# Minibinder variants against a phasin family protein

The target was a phasin family protein from Bauldia.

Target sequence: MPSTPFEIPEQIREMADRTVEQARKAIGQYIDATQKAVADAEGSARTVRDSAADVGRQALAFVEDNVSASFDFAHRVLQARTVEEIAALQREFLTKQMASLSEQGKSLGEMAGRATSEAMSKIKK

Starting binder sequence: GPTRRERIAELKRKIRGAVRKFSDEFDDLKDAIRDEIDSDDAVEALHDSIDILRGSYAGNWAALIALP

Predicted complex (target, then binder):
Amino acid sequence: MPSTPFEIPEQIREMADRTVEQARKAIGQYIDATQKAVADAEGSARTVRDSAADVGRQALAFVEDNVSASFDFAHRVLQARTVEEIAALQREFLTKQMASLSEQGKSLGEMAGRATSEAMSKIKK
Amino acid sequence: GPTRRERIAELKRKIRGAVRKFSDEFDDLKDAIRDEIDSDDAVEALHDSIDILRGSYAGNWAALIALP
């Protein structure tokens, strides 16, 4: 396998940095708006917390983690000097992300199951 | 004024537009990489990395859109 070092031309690095940063900013603005809406709902002294809102809040925290991991991957690739370094970064990211997504889905499924059970209990009352 | 439901729907529509826009911008970046980097192996590795990022980005948007 070739391991010849290469340099990303500065023009390409700048274009990639702009694209990545703009993409990060766009999704970050939506995440921030959603977090504020959730926090406003939870800040009410008389508001009984909805189990569905808890699931949504946890899902949002997972998305924030996933977004951060994705853009850390992008920045590391831009600093790489060999194809083998990039391949290693790809394997590391995909392996960690697949494991994380599996655990996130399990956690959200368990939380949603509790929310459903609580809703059914309230209906019986 | 628009209802909360209408505001959420409008935001989700703008988000889907942003996903498409950035998918197109990732394609433009792949083209620039092909044009400016001489190593075919490096181009392929960078293209694969962009495709991984694009998939993860689209997946995170899909998760956000699915939230109630």

All structures and effects on binding were computational predictions, not measurements.

## Candidate 1: p.Glu25Asp, p.Phe26Leu

Note: the binder mutations p.Glu25Asp and p.Phe26Leu were expected to strengthen the complex. On the binder's first helix, the shorter Asp25 settled against target Thr19, which Glu25 had only grazed, while Leu26 largely gave up the old ring's contact there. Binder Phe22 shifted toward Thr19, and binder Ile33 and Leu53 reached target Ile12 and Ala74, respectively. Smaller side chains may have let the helices seat more closely. The pair entered the working design.

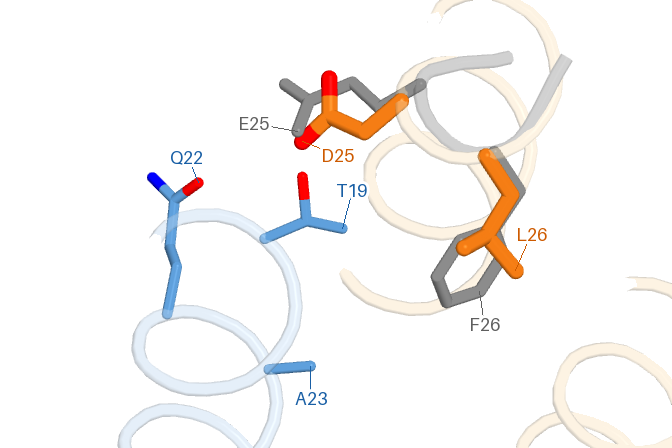
Binder mutations p.Glu25Asp and p.Phe26Leu, with old side chains in gray, new ones in orange, and target Thr19, Gln22 and Ala23 in blue. In every panel, a dashed line is a polar contact in that particular model; the text goes by what most predictions agree on, which may be fewer bonds.

## Candidate 2: p.Ala32Val, p.Ile37Trp

Annotation for p.Ala32Val with p.Ile37Trp: predicted to be affinity-neutral. Binder Val32 lay against target Met15, as alanine had. In the binder's loop, Trp37 kept isoleucine's contact with target Pro9 and spread onto Phe6, Ile8 and Ile12. Losses elsewhere, including binder Leu46 leaving target Ile86, may have offset the added hydrophobic contact. Neither mutation was kept.

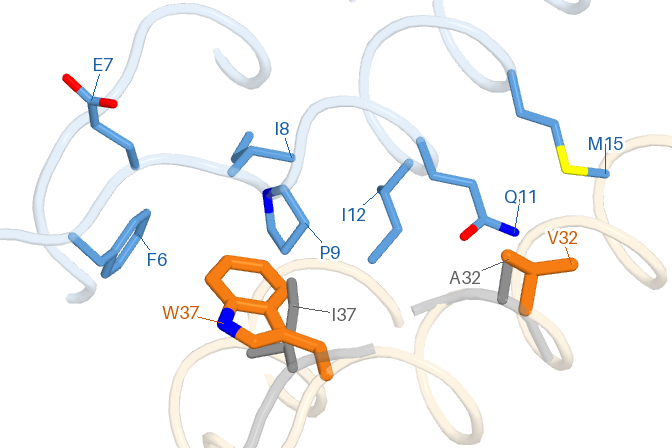
Mutations p.Ile37Trp and p.Ala32Val with target Phe6, Ile8, Pro9, Ile12 and Met15.

## Candidate 3: p.Lys21Gln, p.Asp48His

The binder bearing p.Lys21Gln and p.Asp48His was predicted to perform like the working design. Binder Gln21 lost the hydrogen bond that lysine had made to target Gln22. On the second helix, His48 rested on target Gln90, which aspartate had scarcely reached. The effects either cancelled or were both small, and the pair was dropped.

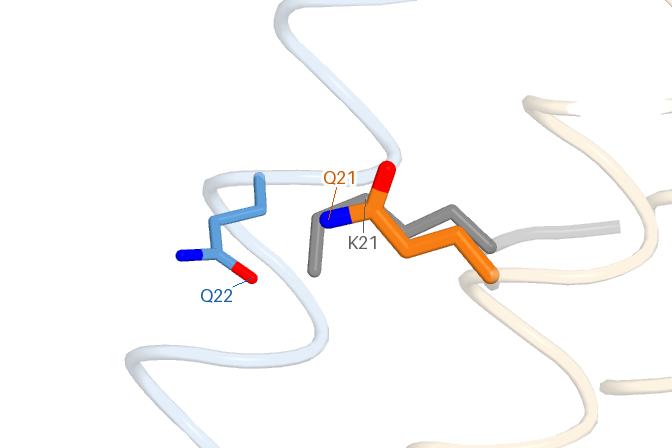
Mutation p.Lys21Gln beside target Gln22.

## Candidate 4: p.Asp28Asn

With p.Asp28Asn on the binder, computed binding was flat against the working design. Both the acid and the amide only brushed target Met15, suggesting that the charge at this first-helix position mattered little. Aspartate stayed.

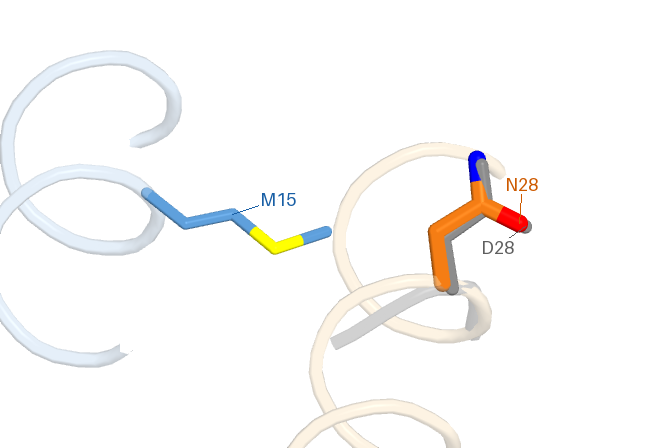
Mutation p.Asp28Asn beside target Met15.

## Candidate 5: p.Pro68Leu

The prediction flagged p.Pro68Leu as probably tighter than the working design. The binder's terminal proline had made no stable contact, whereas leucine lay against target Thr34, plausibly covering its methyl group. Binder Arg4 also gained a hydrogen bond to the backbone of target Asp40, although contacts with target Ala26 and Ala74 lapsed. The mutation was carried forward.

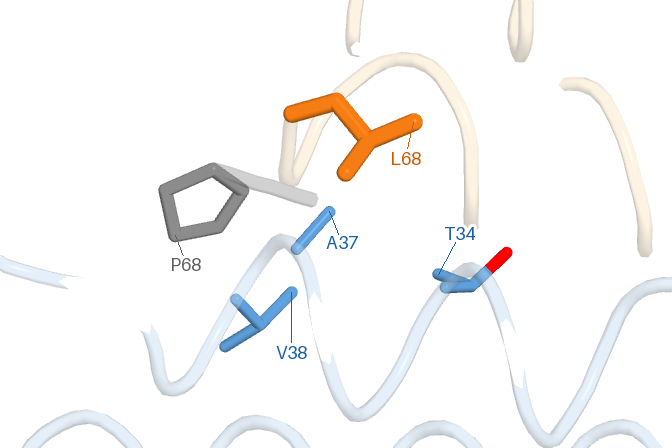
Mutation p.Pro68Leu with target Thr34, Ala37 and Val38.

## Candidate 6: p.Leu11Ser, p.Ile37Met

In the presence of p.Leu11Ser and p.Ile37Met, modelled binding appeared unaffected. On the binder's first helix, the small, polar Ser11 surrendered most of leucine's contact with target Ala33 and Thr34. The flexible Met37 extended beyond target Pro9 to Phe6 and Ile8, perhaps compensating. The working design stayed as it was.

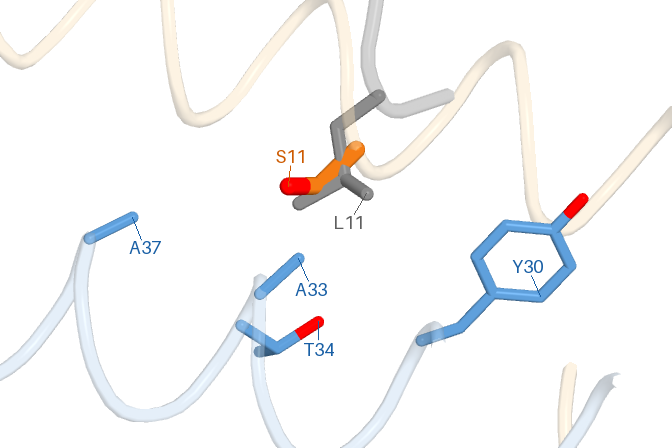
Mutation p.Leu11Ser with target Tyr30, Ala33, Thr34 and Ala37.

## Candidate 7: p.Ile52His

Note: p.Ile52His was expected to leave the strength of the complex unchanged. Ile52, on the binder's second helix, had touched target Phe73, Gln90, Phe93 and Leu94; histidine retained only Gln90 and Leu94. The contacts did not explain why leaving the aromatic rings carried no evident cost. Isoleucine was retained.

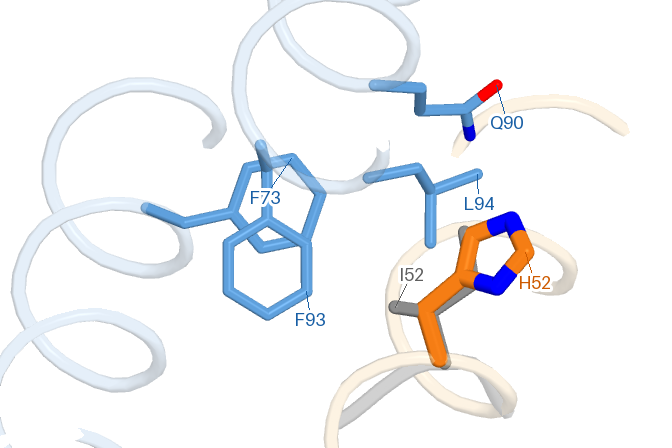
Mutation p.Ile52His among target Phe73, Gln90, Phe93 and Leu94.

## Candidate 8: p.Phe22Ala, p.Leu46Gly

Annotation for p.Phe22Ala with p.Leu46Gly: predicted to be affinity-reducing. Binder Phe22 had covered target Thr19 and Ala23, and binder Leu46 had met target Ile8 and Ile86. Alanine hardly reached Ala23, and glycine made no lasting contact. Stripping hydrophobic bulk from both helices was a likely cause, and glycine may also have destabilized the second helix. The two effects could not be separated, and neither mutation was kept.

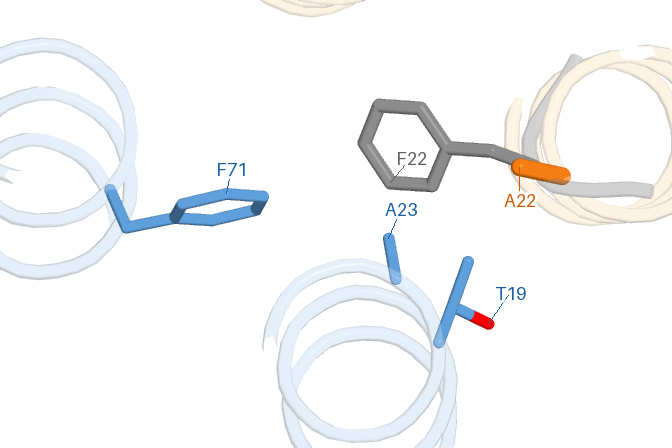
Mutation p.Phe22Ala with target Thr19, Ala23 and Phe71.

## Candidate 9: p.Leu11Asn, p.Glu36Val, p.Asn60Leu, p.Trp61Ile

The binder bearing p.Leu11Asn, p.Glu36Val, p.Asn60Leu and p.Trp61Ile was predicted to underperform the working design by a wide margin. It shifted on the target, leaving its residues 11, 36 and 61 without stable partners. Binder Asn60 had hydrogen-bonded to target Asn66 beside Val63 and Val67; leucine, unable to make that bond, lay on target Ile27 instead. Losing polarity there may have contributed, but no mutation was isolated. The set was discarded.

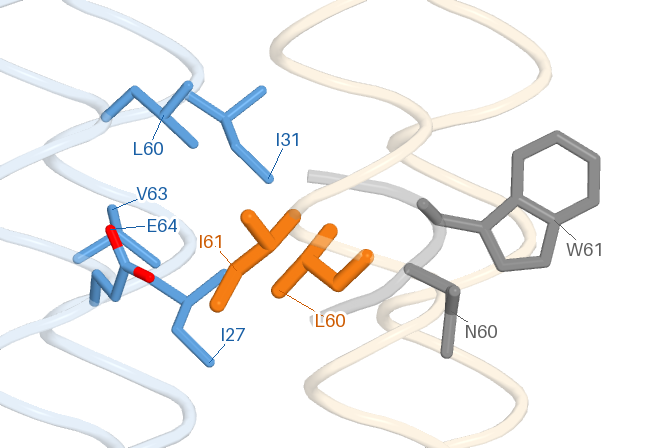
Mutations p.Asn60Leu and p.Trp61Ile near target Ile27, Ile31 and Val63, with the old binder laid onto the new pose.

## Candidate 10: p.Ile15Met, p.Asp28Glu, p.Ile33Val, p.Trp61Ile

With p.Ile15Met, p.Asp28Glu, p.Ile33Val and p.Trp61Ile on the binder, computed binding was up against the working design. Binder residue 15 stayed on target Tyr30, the longer Glu28 reached target Met15, and the shorter Val33 drew back from target Ile12. Binder Ile61 kept tryptophan's contact with target Ile27 but released Tyr30, while binder Leu64 gained target Tyr30 and Ile31. Removing the bulky indole may have made room for that leucine, though candidate 9 showed that Ile61 did not guarantee a gain. All four joined the working design.

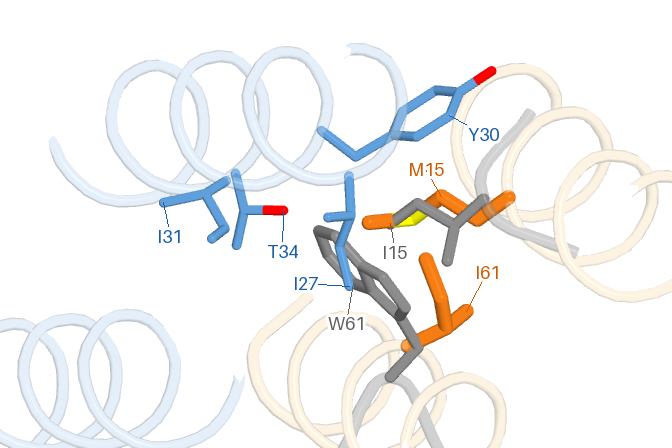
Mutations p.Trp61Ile and p.Ile15Met with target Ile27, Tyr30, Ile31 and Thr34.

## Candidate 11: p.Val33Glu, p.Tyr57Ile

The prediction flagged p.Val33Glu with p.Tyr57Ile as probably far looser than the working design. Binder Tyr57 had sat among target Ala23, Ile27 and Phe71, hydrogen-bonding to the Ala23 backbone. In an altered pose, Ile57 met target Ile27 and Val63, and binder Glu33 left the vicinity of target Ile12 for Arg46 and a salt bridge with Arg49. Losing the ring, or placing a charge near a hydrophobic patch, may have unseated the binder. Both mutations were dropped.

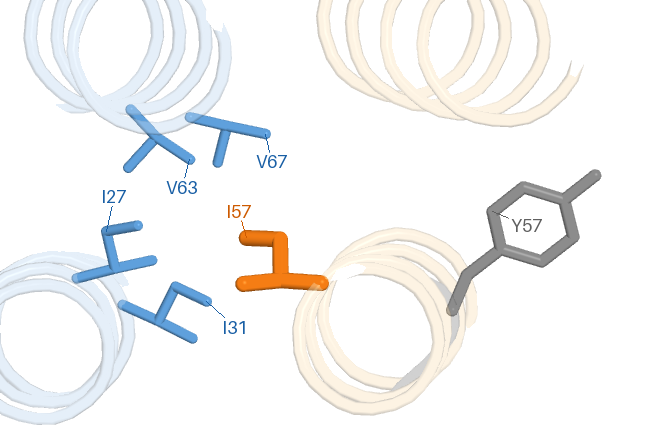
Mutation p.Tyr57Ile near target Ile27, Val63 and Val67, with the old binder laid onto the new pose.

## Candidate 12: p.Leu29Tyr, p.Asn60Thr, p.Leu64Tyr, p.Leu68Ala

In the presence of p.Leu29Tyr, p.Asn60Thr, p.Leu64Tyr and p.Leu68Ala, modelled binding appeared greatly diminished. Binder Tyr29 added target Ile12 to leucine's contacts, and binder residue 60 moved from target Val67 to Asn66. Binder Tyr64 lay on target Ala59 and Val63, abandoning Tyr30, Ile31 and Thr34, and binder Ala68 also lost Thr34. Poorer packing around the binder's C-terminus was a plausible cause, consistent with candidate 5. None was kept.

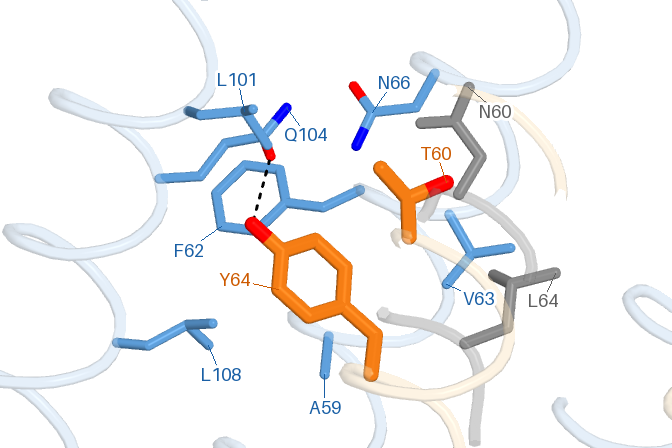
Mutations p.Leu64Tyr and p.Asn60Thr near target Ala59, Val63 and Asn66, with the old binder laid onto the new pose.

## Candidate 13: p.Ala42Phe

Note: p.Ala42Phe was expected to leave the complex about as strong as before. Near the start of the binder's second helix, alanine had touched only target Phe6; the ring also reached Ile8, Thr82, Val83 and Ile86. The site evidently had room, but the contacts did not reveal why filling it brought no benefit. Alanine stayed.

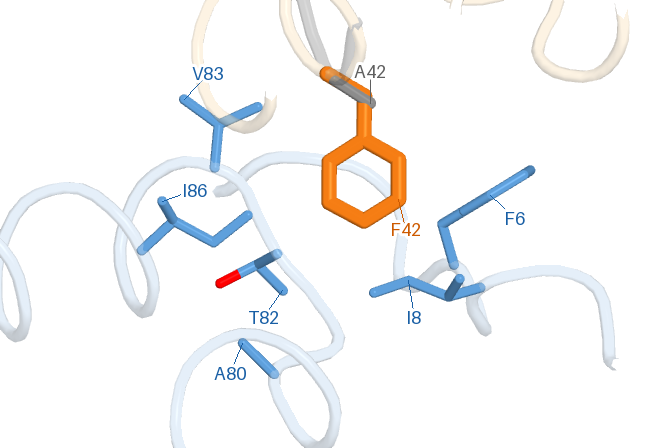
Mutation p.Ala42Phe with target Phe6, Ile8, Thr82, Val83 and Ile86.

## Candidate 14: p.Glu28Asp, p.Val33Ile, p.Asp35Glu, p.Glu36Asp

Annotation for p.Glu28Asp, p.Val33Ile, p.Asp35Glu and p.Glu36Asp: predicted to be affinity-neutral. Binder Asp28 withdrew from target Met15, binder residues 33 and 36 met target Ile12 much as before, and residue 35 stayed off the interface. These conservative swaps undid two mutations from candidate 10, hinting that its gain had come from position 15, position 61 or both. The set was not adopted.

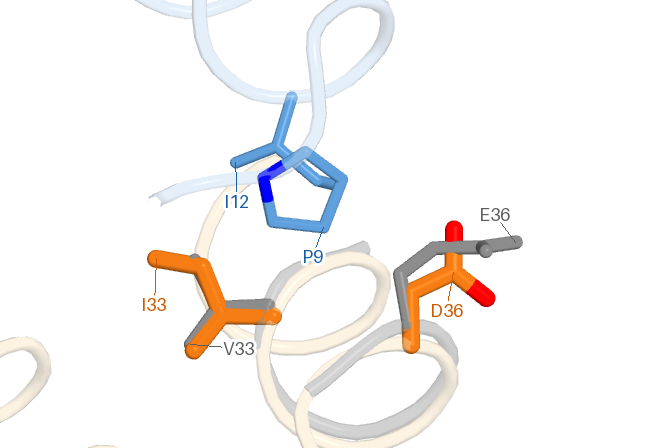
Mutations p.Glu36Asp and p.Val33Ile with target Pro9 and Ile12.

## Candidate 15: p.Lys14Arg, p.Met15Leu, p.Asp48Gly, p.Asn60His

The binder bearing p.Lys14Arg, p.Met15Leu, p.Asp48Gly and p.Asn60His was predicted to match the working design. Binder residues 14 and 15 still leaned on target Tyr30, and residue 48 remained at the fringe of target Gln90. Binder His60 kept target Val67, added Ile27 and Asn66, and hydrogen-bonded to Ser70, so it seemed a workable polar substitute for asparagine. None was carried forward.

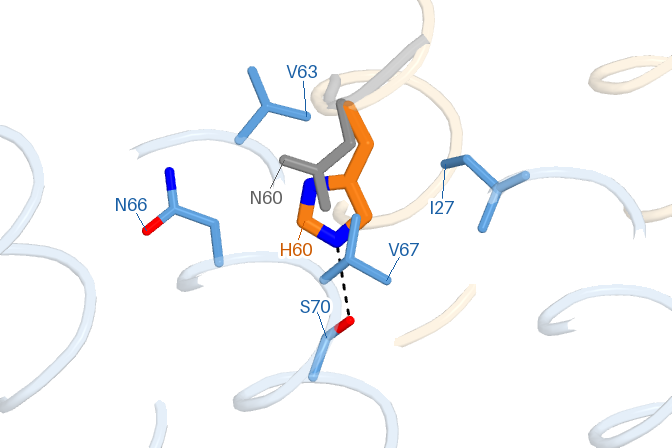
Mutation p.Asn60His with target Ile27, Asn66, Val67 and Ser70.

## Candidate 16: p.Asp25Lys, p.Leu29Tyr, p.Ala42Ser, p.Ala45Gly

With p.Asp25Lys, p.Leu29Tyr, p.Ala42Ser and p.Ala45Gly on the binder, computed binding was sharply down against the working design. The binder could not be placed reliably, so its new contacts were unknown. Previously, its Asp25 had skimmed target Thr19 and Gln22, its Leu29 had lain on target Met15 and Ala16, and its alanines had met target Phe6 and Ile86. Charge reversal, crowding at 29 or a less stable second helix could each have contributed. The set was rejected.

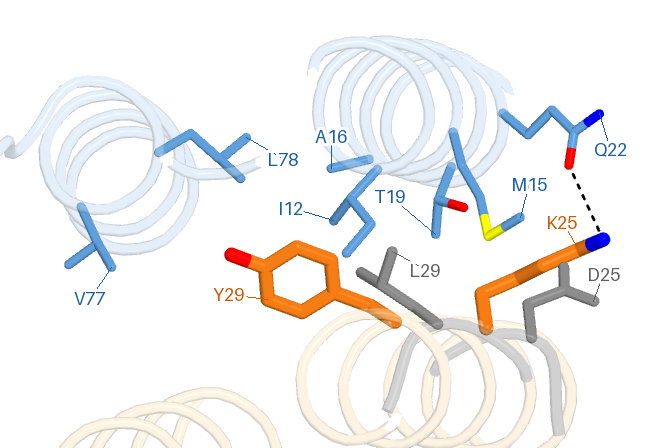
Mutations p.Leu29Tyr and p.Asp25Lys with target Met15, Ala16, Thr19 and Gln22.

## Candidate 17: p.His47Val, p.Tyr57Phe

The prediction flagged p.His47Val with p.Tyr57Phe as probably indistinguishable from the working design. Binder residue 47 had no stable partner in either form. Binder Phe57 lost the hydrogen bond to the target backbone but still nestled among target Ala23, Ile27 and Phe71. Together with candidate 11, this suggested that the ring mattered more than its hydroxyl. The pair was not kept.

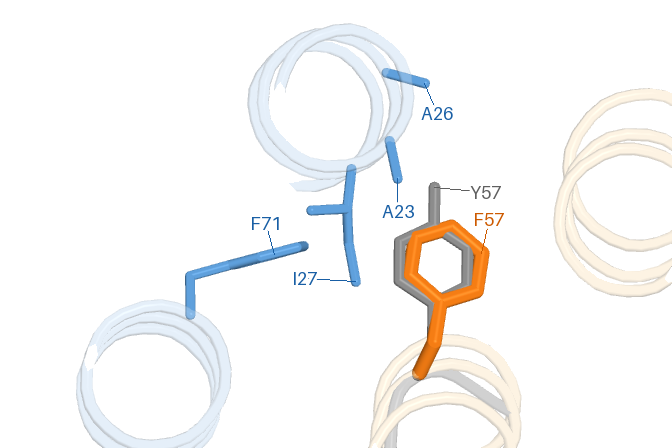
Mutation p.Tyr57Phe among target Ala23, Ala26, Ile27 and Phe71.

## Candidate 18: p.Met15Lys, p.Phe22Ser, p.Ala42Phe, p.Asn60Leu

In the presence of p.Met15Lys, p.Phe22Ser, p.Ala42Phe and p.Asn60Leu, modelled binding appeared severely diminished. No trustworthy arrangement of the complex emerged. Since binder Phe42 had been tolerated alone, suspicion fell on the others: a charge introduced beside target Tyr30, a ring removed from target Thr19 and Ala23, and an amide lost beside target Val67. The working design was left unchanged.

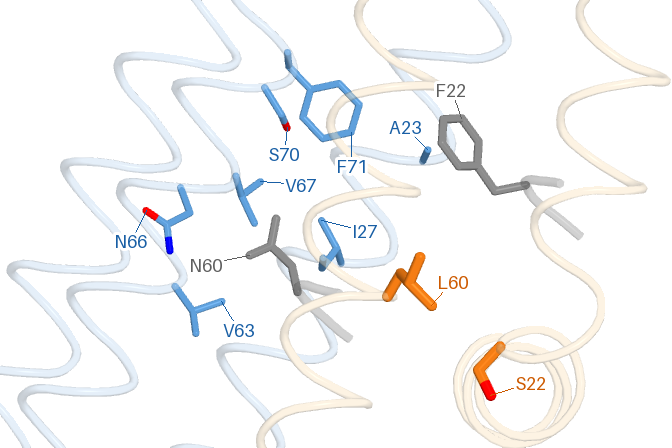
Mutations p.Asn60Leu and p.Phe22Ser near target Ala23, Asn66, Val67 and Phe71, with the variant laid onto the earlier design's pose.

## Final design

Candidate 10 was the best overall and was predicted to bind far better than the start. It carried p.Ile15Met, p.Glu25Asp, p.Phe26Leu, p.Asp28Glu, p.Ile33Val, p.Trp61Ile and p.Pro68Leu.

Final binder sequence: GPTRRERIAELKRKMRGAVRKFSDDLDELKDAVRDEIDSDDAVEALHDSIDILRGSYAGNIAALIALL

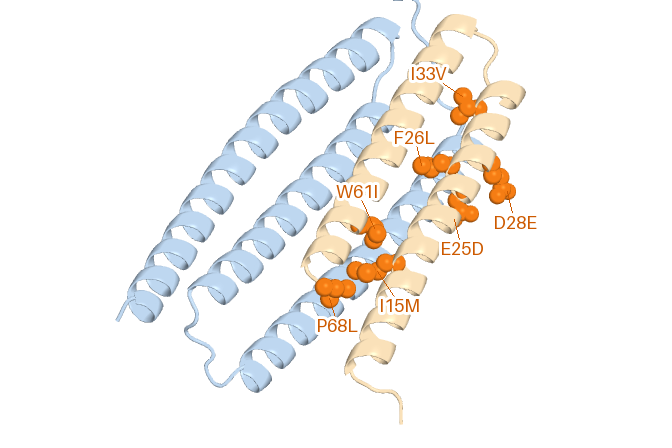
The whole final complex, with the target in pale blue, the binder in pale orange, and side chains that differ from the start as orange spheres.

## What the target wanted from a binder

The predictions favored two helices presenting a long, mostly hydrophobic face. On the second helix, that meant an aromatic ring at binder position 57 against target Ala23, Ile27 and Phe71, followed by aliphatic side chains at 61, 64 and the terminal 68 along target Ile27, Tyr30, Ile31 and Thr34. Asparagine or histidine suited binder position 60. On the first helix, the favored designs had methionine or leucine at 15 against target Tyr30, phenylalanine at 22 over target Thr19 and Ala23, and leucine at 29 on target Met15 and Ala16. Only the gain from binder Leu68 was isolated; the other preferences were inferred from combined mutations.

The predictions disfavored combinations that shrank binder residues 22 or 46, removed the ring at 57, put tyrosine at 29 or 64, placed leucine or threonine at 60, or introduced charge at 15 or 33. Candidates with larger side chains at 37 or 42 touched more of the target there without any predicted gain in binding.